Side-chain substitutions in a minibinder against an HTH luxR-type protein

Our target is an HTH luxR-type domain-containing protein from the PVC group.

Here is the target sequence: MKQRVLLQVGESSDGEVPPDLTLLSNRELEVFQLIGRGRQTREIADSLNLSVKTIETYRGNIKAKLKLDTSTDLICRAVRWAVEQGLQ

And here is the starting minibinder: SNEKLRLLLRIISAASRNAIREILEKFKKGDRSEESEEKAEEAIRAVLREFLELYALALRKLREEEQ

Here is the predicted structure of the unmutated complex.
Amino acid sequence: MKQRVLLQVGESSDGEVPPDLTLLSNRELEVFQLIGRGRQTREIADSLNLSVKTIETYRGNIKAKLKLDTSTDLICRAVRWAVEQGLQ
Amino acid sequence: SNEKLRLLLRIISAASRNAIREILEKFKKGDRSEESEEKAEEAIRAVLREFLELYALALRKLREEEQ
Repeated sequence: MKQRVLLQVGESSDGEVPPDLTLLSNRELEVFQLIGRGRQTREIADSLNLSVKTIETYRGNIKAKLKLDTSTDLICRAVRWAVEQGLQ
Repeated sequence: SNEKLRLLLRIISAASRNAIREILEKFKKGDRSEESEEKAEEAIRAVLREFLELYALALRKLREEEQ
């Protein structure tokens, strides 16, 4: 019953996700990654063809799931993960 | 490696600018009291401390790539 999940996750930046980030939906993770690459809310909305209000809702959900108090905490956490992944 | 460094610096600096912009915009939209100014300054200081740590992490990641 052994699985090689860790090896595949470790070989792909897409597959290596810290445990708390597994709580995010696919779209929430996508928004989180864009924040970590330095995108503003308006830029994220444009790239995903969504409204700014919708992106702000995703940001709120992400903060709640990751237990982050402020927008600064969210931005810093997202950038930290991007840097730890080595930026693809 | 020079290209990756340039990308990391651009991303970290853009993100810090975004965080600071949000703080300044919140201050502009509020009452602009002395209390709100102190909170904004404290928040900006926190951003700068956190991003110094992120620049240090970026340096370490770039060094580890050569190994």

Nothing here was measured; both the structures and the outcomes are computed predictions.

We begin with L54→Y, in the binder's second helix, where the leucine rests against the target's V79 and R80. In summary, predicted binding moves downward. The tyrosine keeps both neighbors, and the binder's A19 even gains contact with the target's I75, so the contacts don't explain the loss. Perhaps a rigid ring fits here less comfortably than leucine. The starting design remains the incumbent, our best so far.

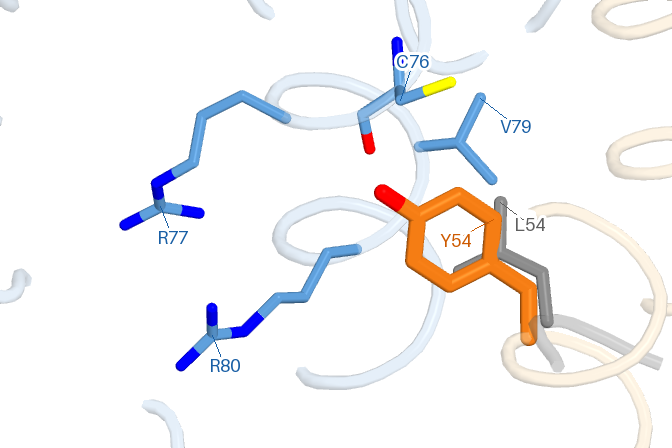
L54→Y beside the target's C76, R77, V79 and R80, with the old side chain gray, the new one orange and target residues blue. These views use one predicted model apiece and draw its polar contacts as dashes; some don't hold up in repeat predictions, and the text doesn't count them.

The next candidate pairs A15→L in the first helix with A58→V in the second. A15 grazes the target's G38, I75 and V79, and A58 grazes its V83. When the pair is modeled, the complex is strongly destabilized. No reliable binding arrangement emerges. An alanine may mark a spot with room for little more than a methyl group, though we can't tell which enlargement is responsible. We keep neither.

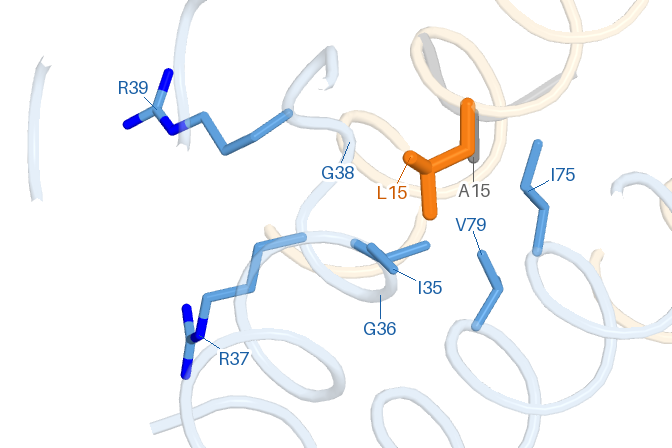
A15→L, laid onto the incumbent's pose, near the target's I35 through R39, I75 and V79.

Now take I11→V and V47→I. In the first helix, I11 leans on the target's R37, and in the second, V47 leans on its T72. With these substitutions, the binder is expected to bind less tightly. Its placement becomes uncertain, leaving no new contacts to interpret. Removing a carbon could loosen one site, or adding one could crowd the other. The incumbent stays.

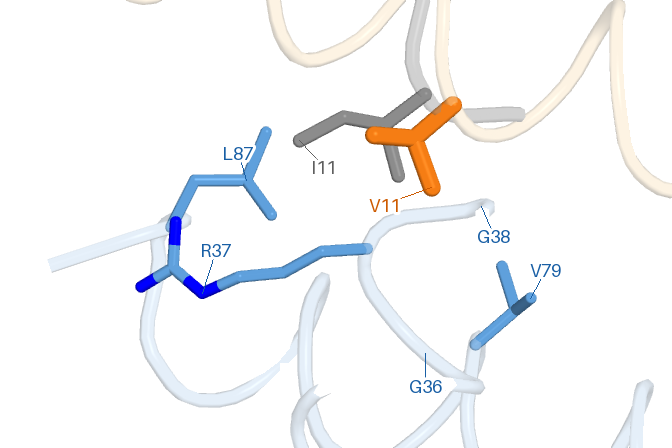
I11→V among the target's G36, R37, G38, V79 and L87.

This candidate changes the first helix with L7→H, L8→K and A19→G. On the target, L7 brushes L87, L8 sits against V83 and L87, and A19 lightly meets T72 and I75. My read of the prediction is probably a large loss in affinity. The binder finds no dependable position. Polar side chains may suit that greasy patch poorly, and glycine tends to weaken helices, but the effects can't be separated. All three are dropped.

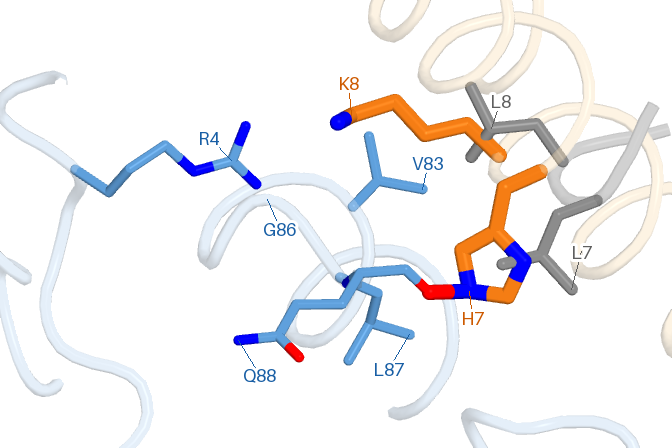
L8→K and L7→H near the target's V83, G86, L87 and Q88.

Next come R21→N and E41→K. R21, in the first helix, just reaches the target's Q40, while E41, in the second, has no lasting contact with the target. The prediction flags a possible affinity gain. Neither new residue holds on to the target, although the binder's L7 now settles against the target's L87. The benefit may be indirect, perhaps from redistributed charge, and the contacts can't assign it to either substitution. This candidate becomes the incumbent.

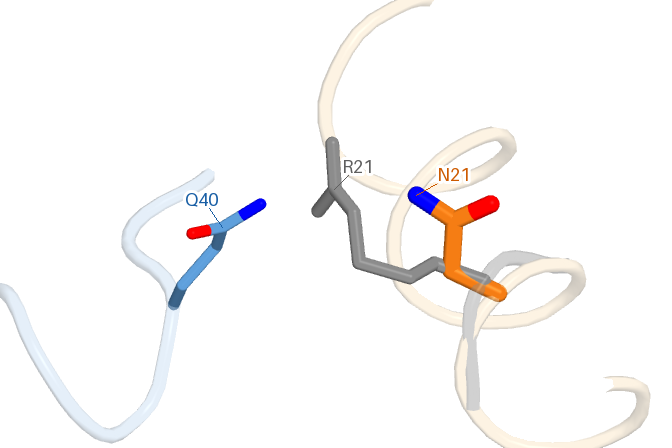
R21→N beside the target's Q40.

Now consider V47→I alone, at the second-helix valine that touches the target's T72. The predicted direction for binding is sharply downward. Isoleucine still meets T72, but the binder's N18 loses its hydrogen bond to the backbone of the target's G38. My inference is that the extra bulk nudges the binder enough to disturb a contact on its other helix. That may also have hurt the earlier candidate containing V47→I. Valine stays.

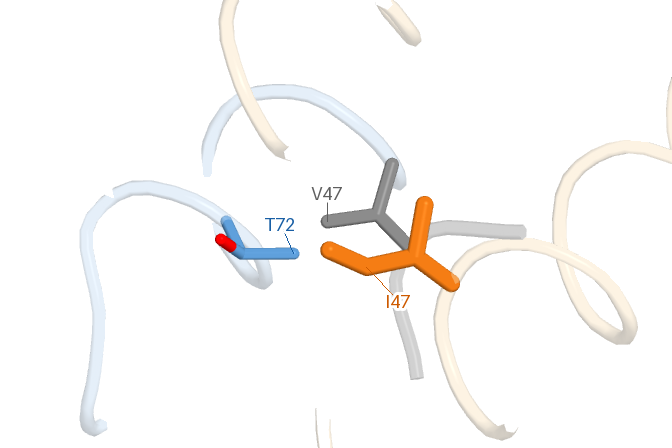
V47→I beside the target's T72.

Back in the first helix, we have I12→N and A14→I. I12 lies against the target's V83, and A14 skims its G38. When these are modeled, the complex is greatly destabilized. There is no trustworthy docked structure to inspect. Asparagine may strand a polar amide against a hydrophobic surface, or isoleucine may crowd the target's loop, or both. The incumbent is unchanged.

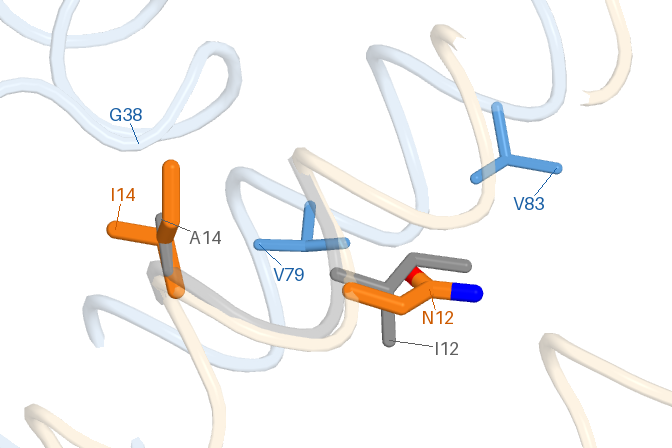
I12→N and A14→I with the target's G38, V79 and V83.

The next candidate combines L8→Y and I11→V in the same helix. In the incumbent, L8 touches the target's L87, and I11 touches its R37 and L87. With this pair, the binder is expected to bind more tightly. Y8 spreads across the target's V83, G86 and L87, while V11 keeps both partners. The binder's A15 and A19 also close onto the target's V79 and I75, respectively. A broader ring beside a smaller neighbor may seat the helix better. We carry both forward without dividing the credit.

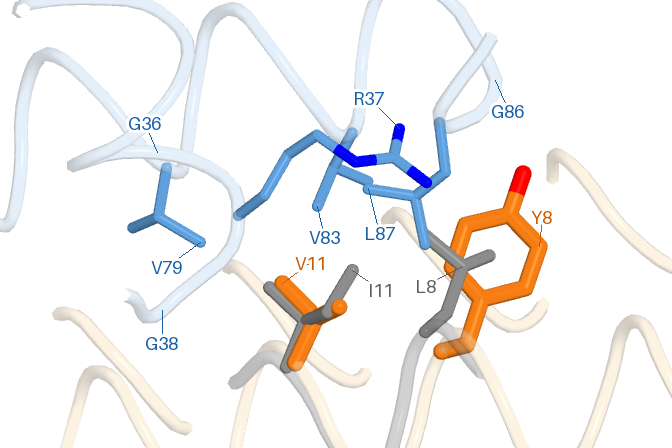
L8→Y and I11→V with the target's R37, V79, V83, G86 and L87.

Now we change both helices, with Y8→I, L54→T and L57→Y. On the target, Y8 covers V83, G86 and L87, L54 meets V79 and R80, and L57 meets V83. I read this prediction as probably a major loss in affinity. The binder can't be placed with any certainty. Two side chains shrink and one grows around the same largely hydrophobic patch, which plausibly spoils the fit. None is kept.

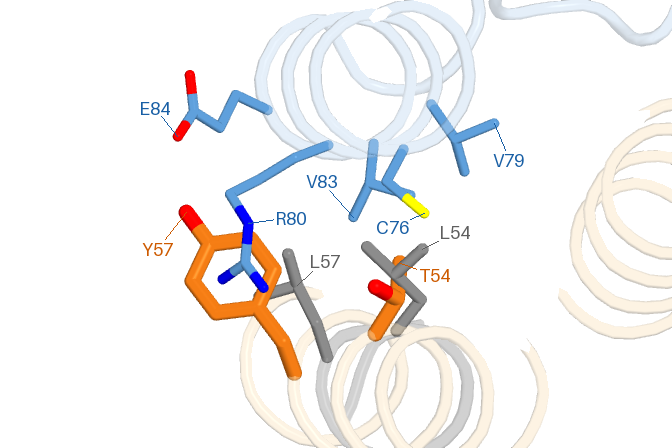
L57→Y and L54→T near the target's C76, V79, R80, V83 and E84.

Here is I12→V, at the first-helix isoleucine resting on the target's V83. The computed flag is a possible gain in affinity. Valine only grazes the target's V79 and V83, and the binder's A15 eases off V79. Meanwhile the binder's K4 shifts its hydrogen bond from the target's G86 backbone to its L87 backbone, Y8 bonds there too, and L7 reaches the target's Q88. A smaller, still hydrophobic side chain may let the helix resettle against the target's tail. This is our new incumbent.

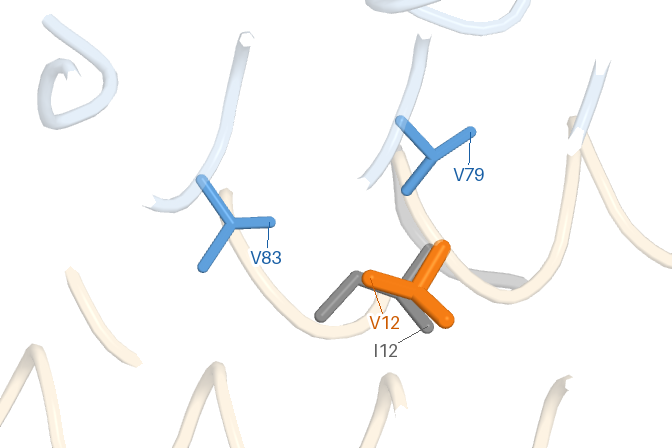
I12→V beside the target's V79 and V83.

Next is L7→T, early in the first helix, where leucine lies along the target's L87 and Q88. In short, predicted binding goes down. Threonine hardly reaches L87, and the binder's K4 and Y8 lose their hydrogen bonds to that residue's backbone. It is probably too short for this site, and it also favors helices less than leucine does. We keep L7.

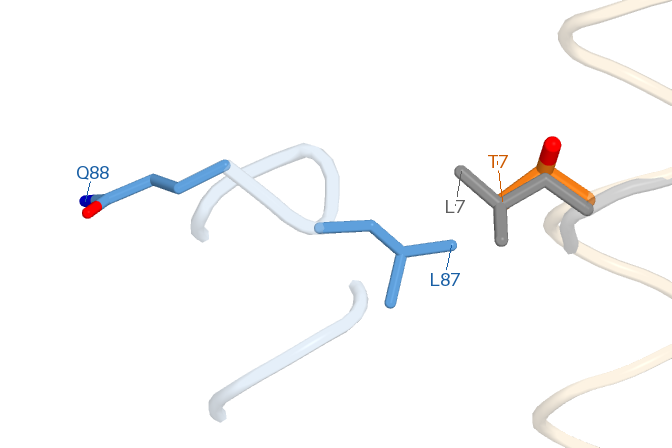
L7→T beside the target's L87 and Q88.

This candidate brings I23→V in the first helix, with A40→L and A46→Y in the second. I23 brushes the target's T72, and neither alanine has a consistent target contact. When the three are modeled, the complex is stabilized. V23 still brushes T72 and L40 finds no partner, but Y46 lies on T72 and hydrogen-bonds to the target's D73. The binder's A58 also settles onto the target's V83, while K4 and Y8 give up their bonds to the target's L87, and L7 leaves its Q88. Tyrosine, offering both a ring and a hydroxyl, is the likeliest contributor, though it isn't tested alone. All three join the incumbent.

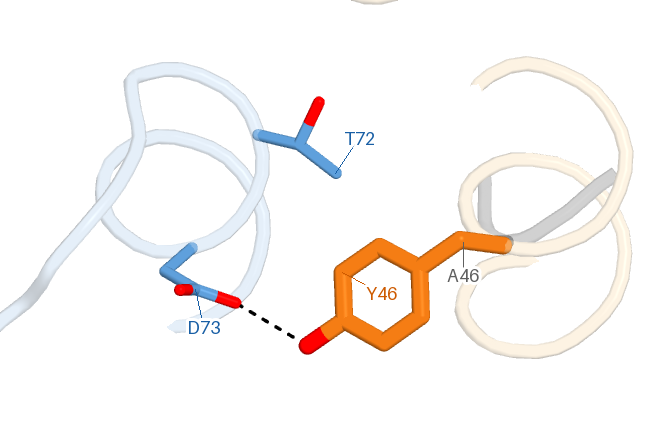
A46→Y with the target's T72 and D73.

Now look at L7→R and A43→S. L7 currently touches the target's L87, while A43, in the second helix, has no regular partner on the target. With these, the binder is expected to bind about as tightly. R7 stays against L87 and adds a hydrogen bond to its backbone, while S43 picks up nothing. Arginine's long carbon stem may stand in for leucine where threonine could not. With no clear advantage, the incumbent stands.

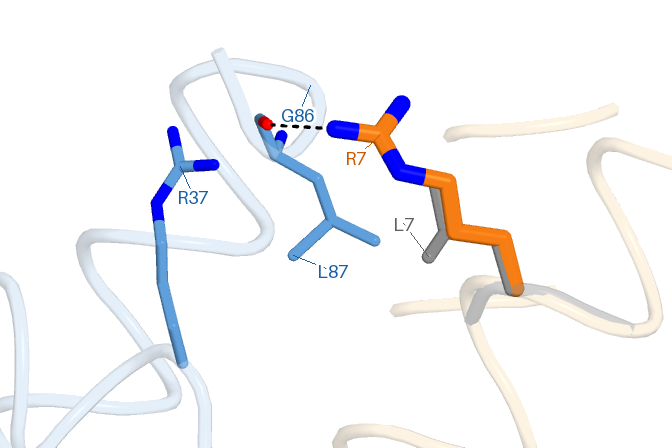
L7→R near the target's R37, G86 and L87.

Then we have Y8→W, N18→D and E65→S. Y8 covers the target's V83, G86 and L87, and N18 bonds to its G38 backbone and touches its Q40. E65, late in the second helix, skims the target's G86. My read of the model is probably a steep loss in affinity. W8 adds the target's A82 to its contacts, but the binder's V11 loses L87. D18 keeps touching Q40 and bonds to it instead of G38, and S65 disengages. Aspartate lacks asparagine's hydrogen-bond donor, and tryptophan may displace its neighbor, so either could matter. We keep the incumbent.

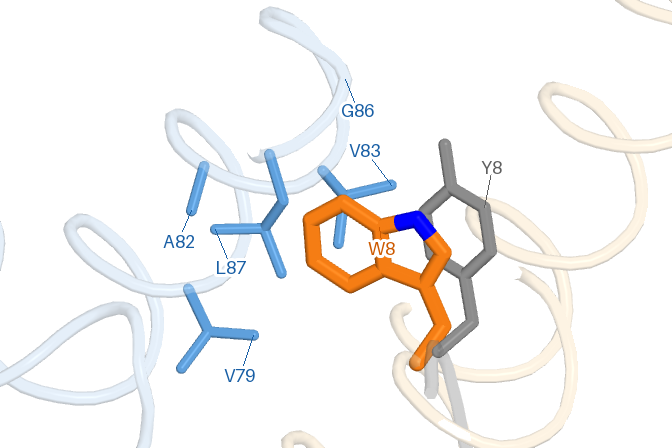
Y8→W among the target's V79, A82, V83, G86 and L87.

Consider S33→T, in the binder's connecting loop, with L52→A in its second helix. Neither original residue steadily touches the target. The prediction flags this as possibly making no difference to affinity. The replacements make no lasting contact either, which likely explains the result. Neither is carried forward.

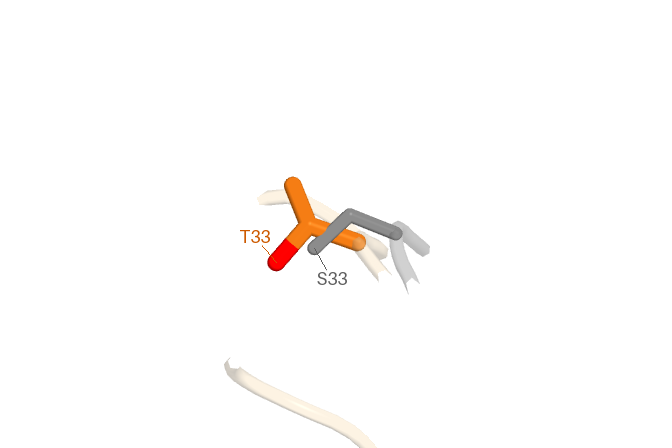
S33→T, with no target residue close enough to draw.

Now take S36→D, at a second-helix serine with no persistent target contact. In summary, predicted binding moves in neither direction to speak of. Aspartate finds no target partner either, so its charge is presumably too remote to matter. The incumbent stays.

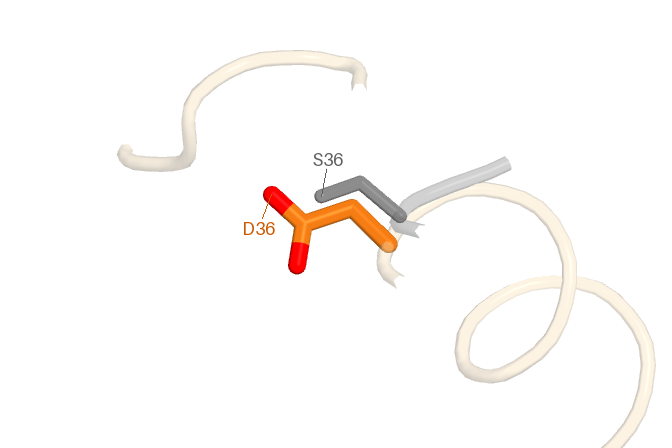
S36→D, with no target residue near enough to appear.

The best design overall therefore carries L8→Y, I11→V, I12→V, R21→N, I23→V, A40→L, E41→K and A46→Y. It is predicted to bind far better than the start, with a confidently modeled interface.

Here is its sequence: SNEKLRLYLRVVSAASRNAINEVLEKFKKGDRSEESEEKLKEAIRYVLREFLELYALALRKLREEEQ

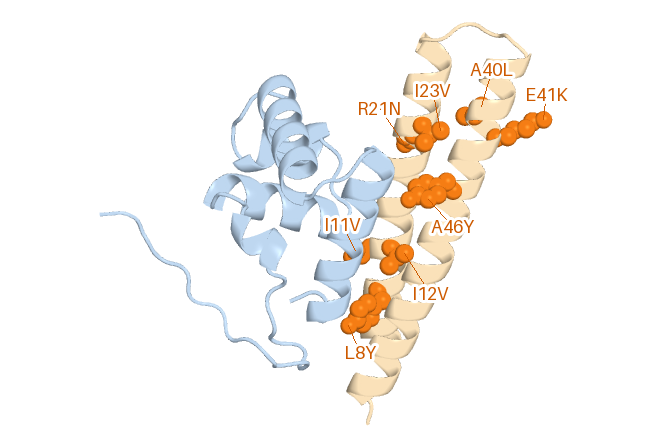
The whole final complex, with the target pale blue, the binder pale orange and side chains that differ from the start as orange spheres.

So what does this target want? The predictions favor well-fitted hydrophobic cover over its V79, V83 and L87. The binder's first helix supplies a long side chain at 7, tyrosine at 8, and compact valines at 11 and 12. Its second helix adds L54, L57 and a small A58, with E50 and F51 against the target's C76. At the target's T72 and D73, the favored design has valine at 47 and tyrosine at 46.

Polar contacts complete the modeled interface. The binder's N18 bonds to the target's G38 backbone, E22 forms a salt bridge with its R59 and bonds to its S71, and K61 bonds to its E84 backbone. Positions 22, 50, 51 and 61 are never varied, so their preferences remain untested.

Taken singly, the substitutions the predictions disfavor are isoleucine at 47, tyrosine at 54 and threonine at 7. Combined substitutions suggest, less firmly, avoiding bulk at 14 and 15, lysine or tryptophan at 8, asparagine at 12 and aspartate at 18. Above all, the predictions favor side chains sized to let both helices sit against the target together.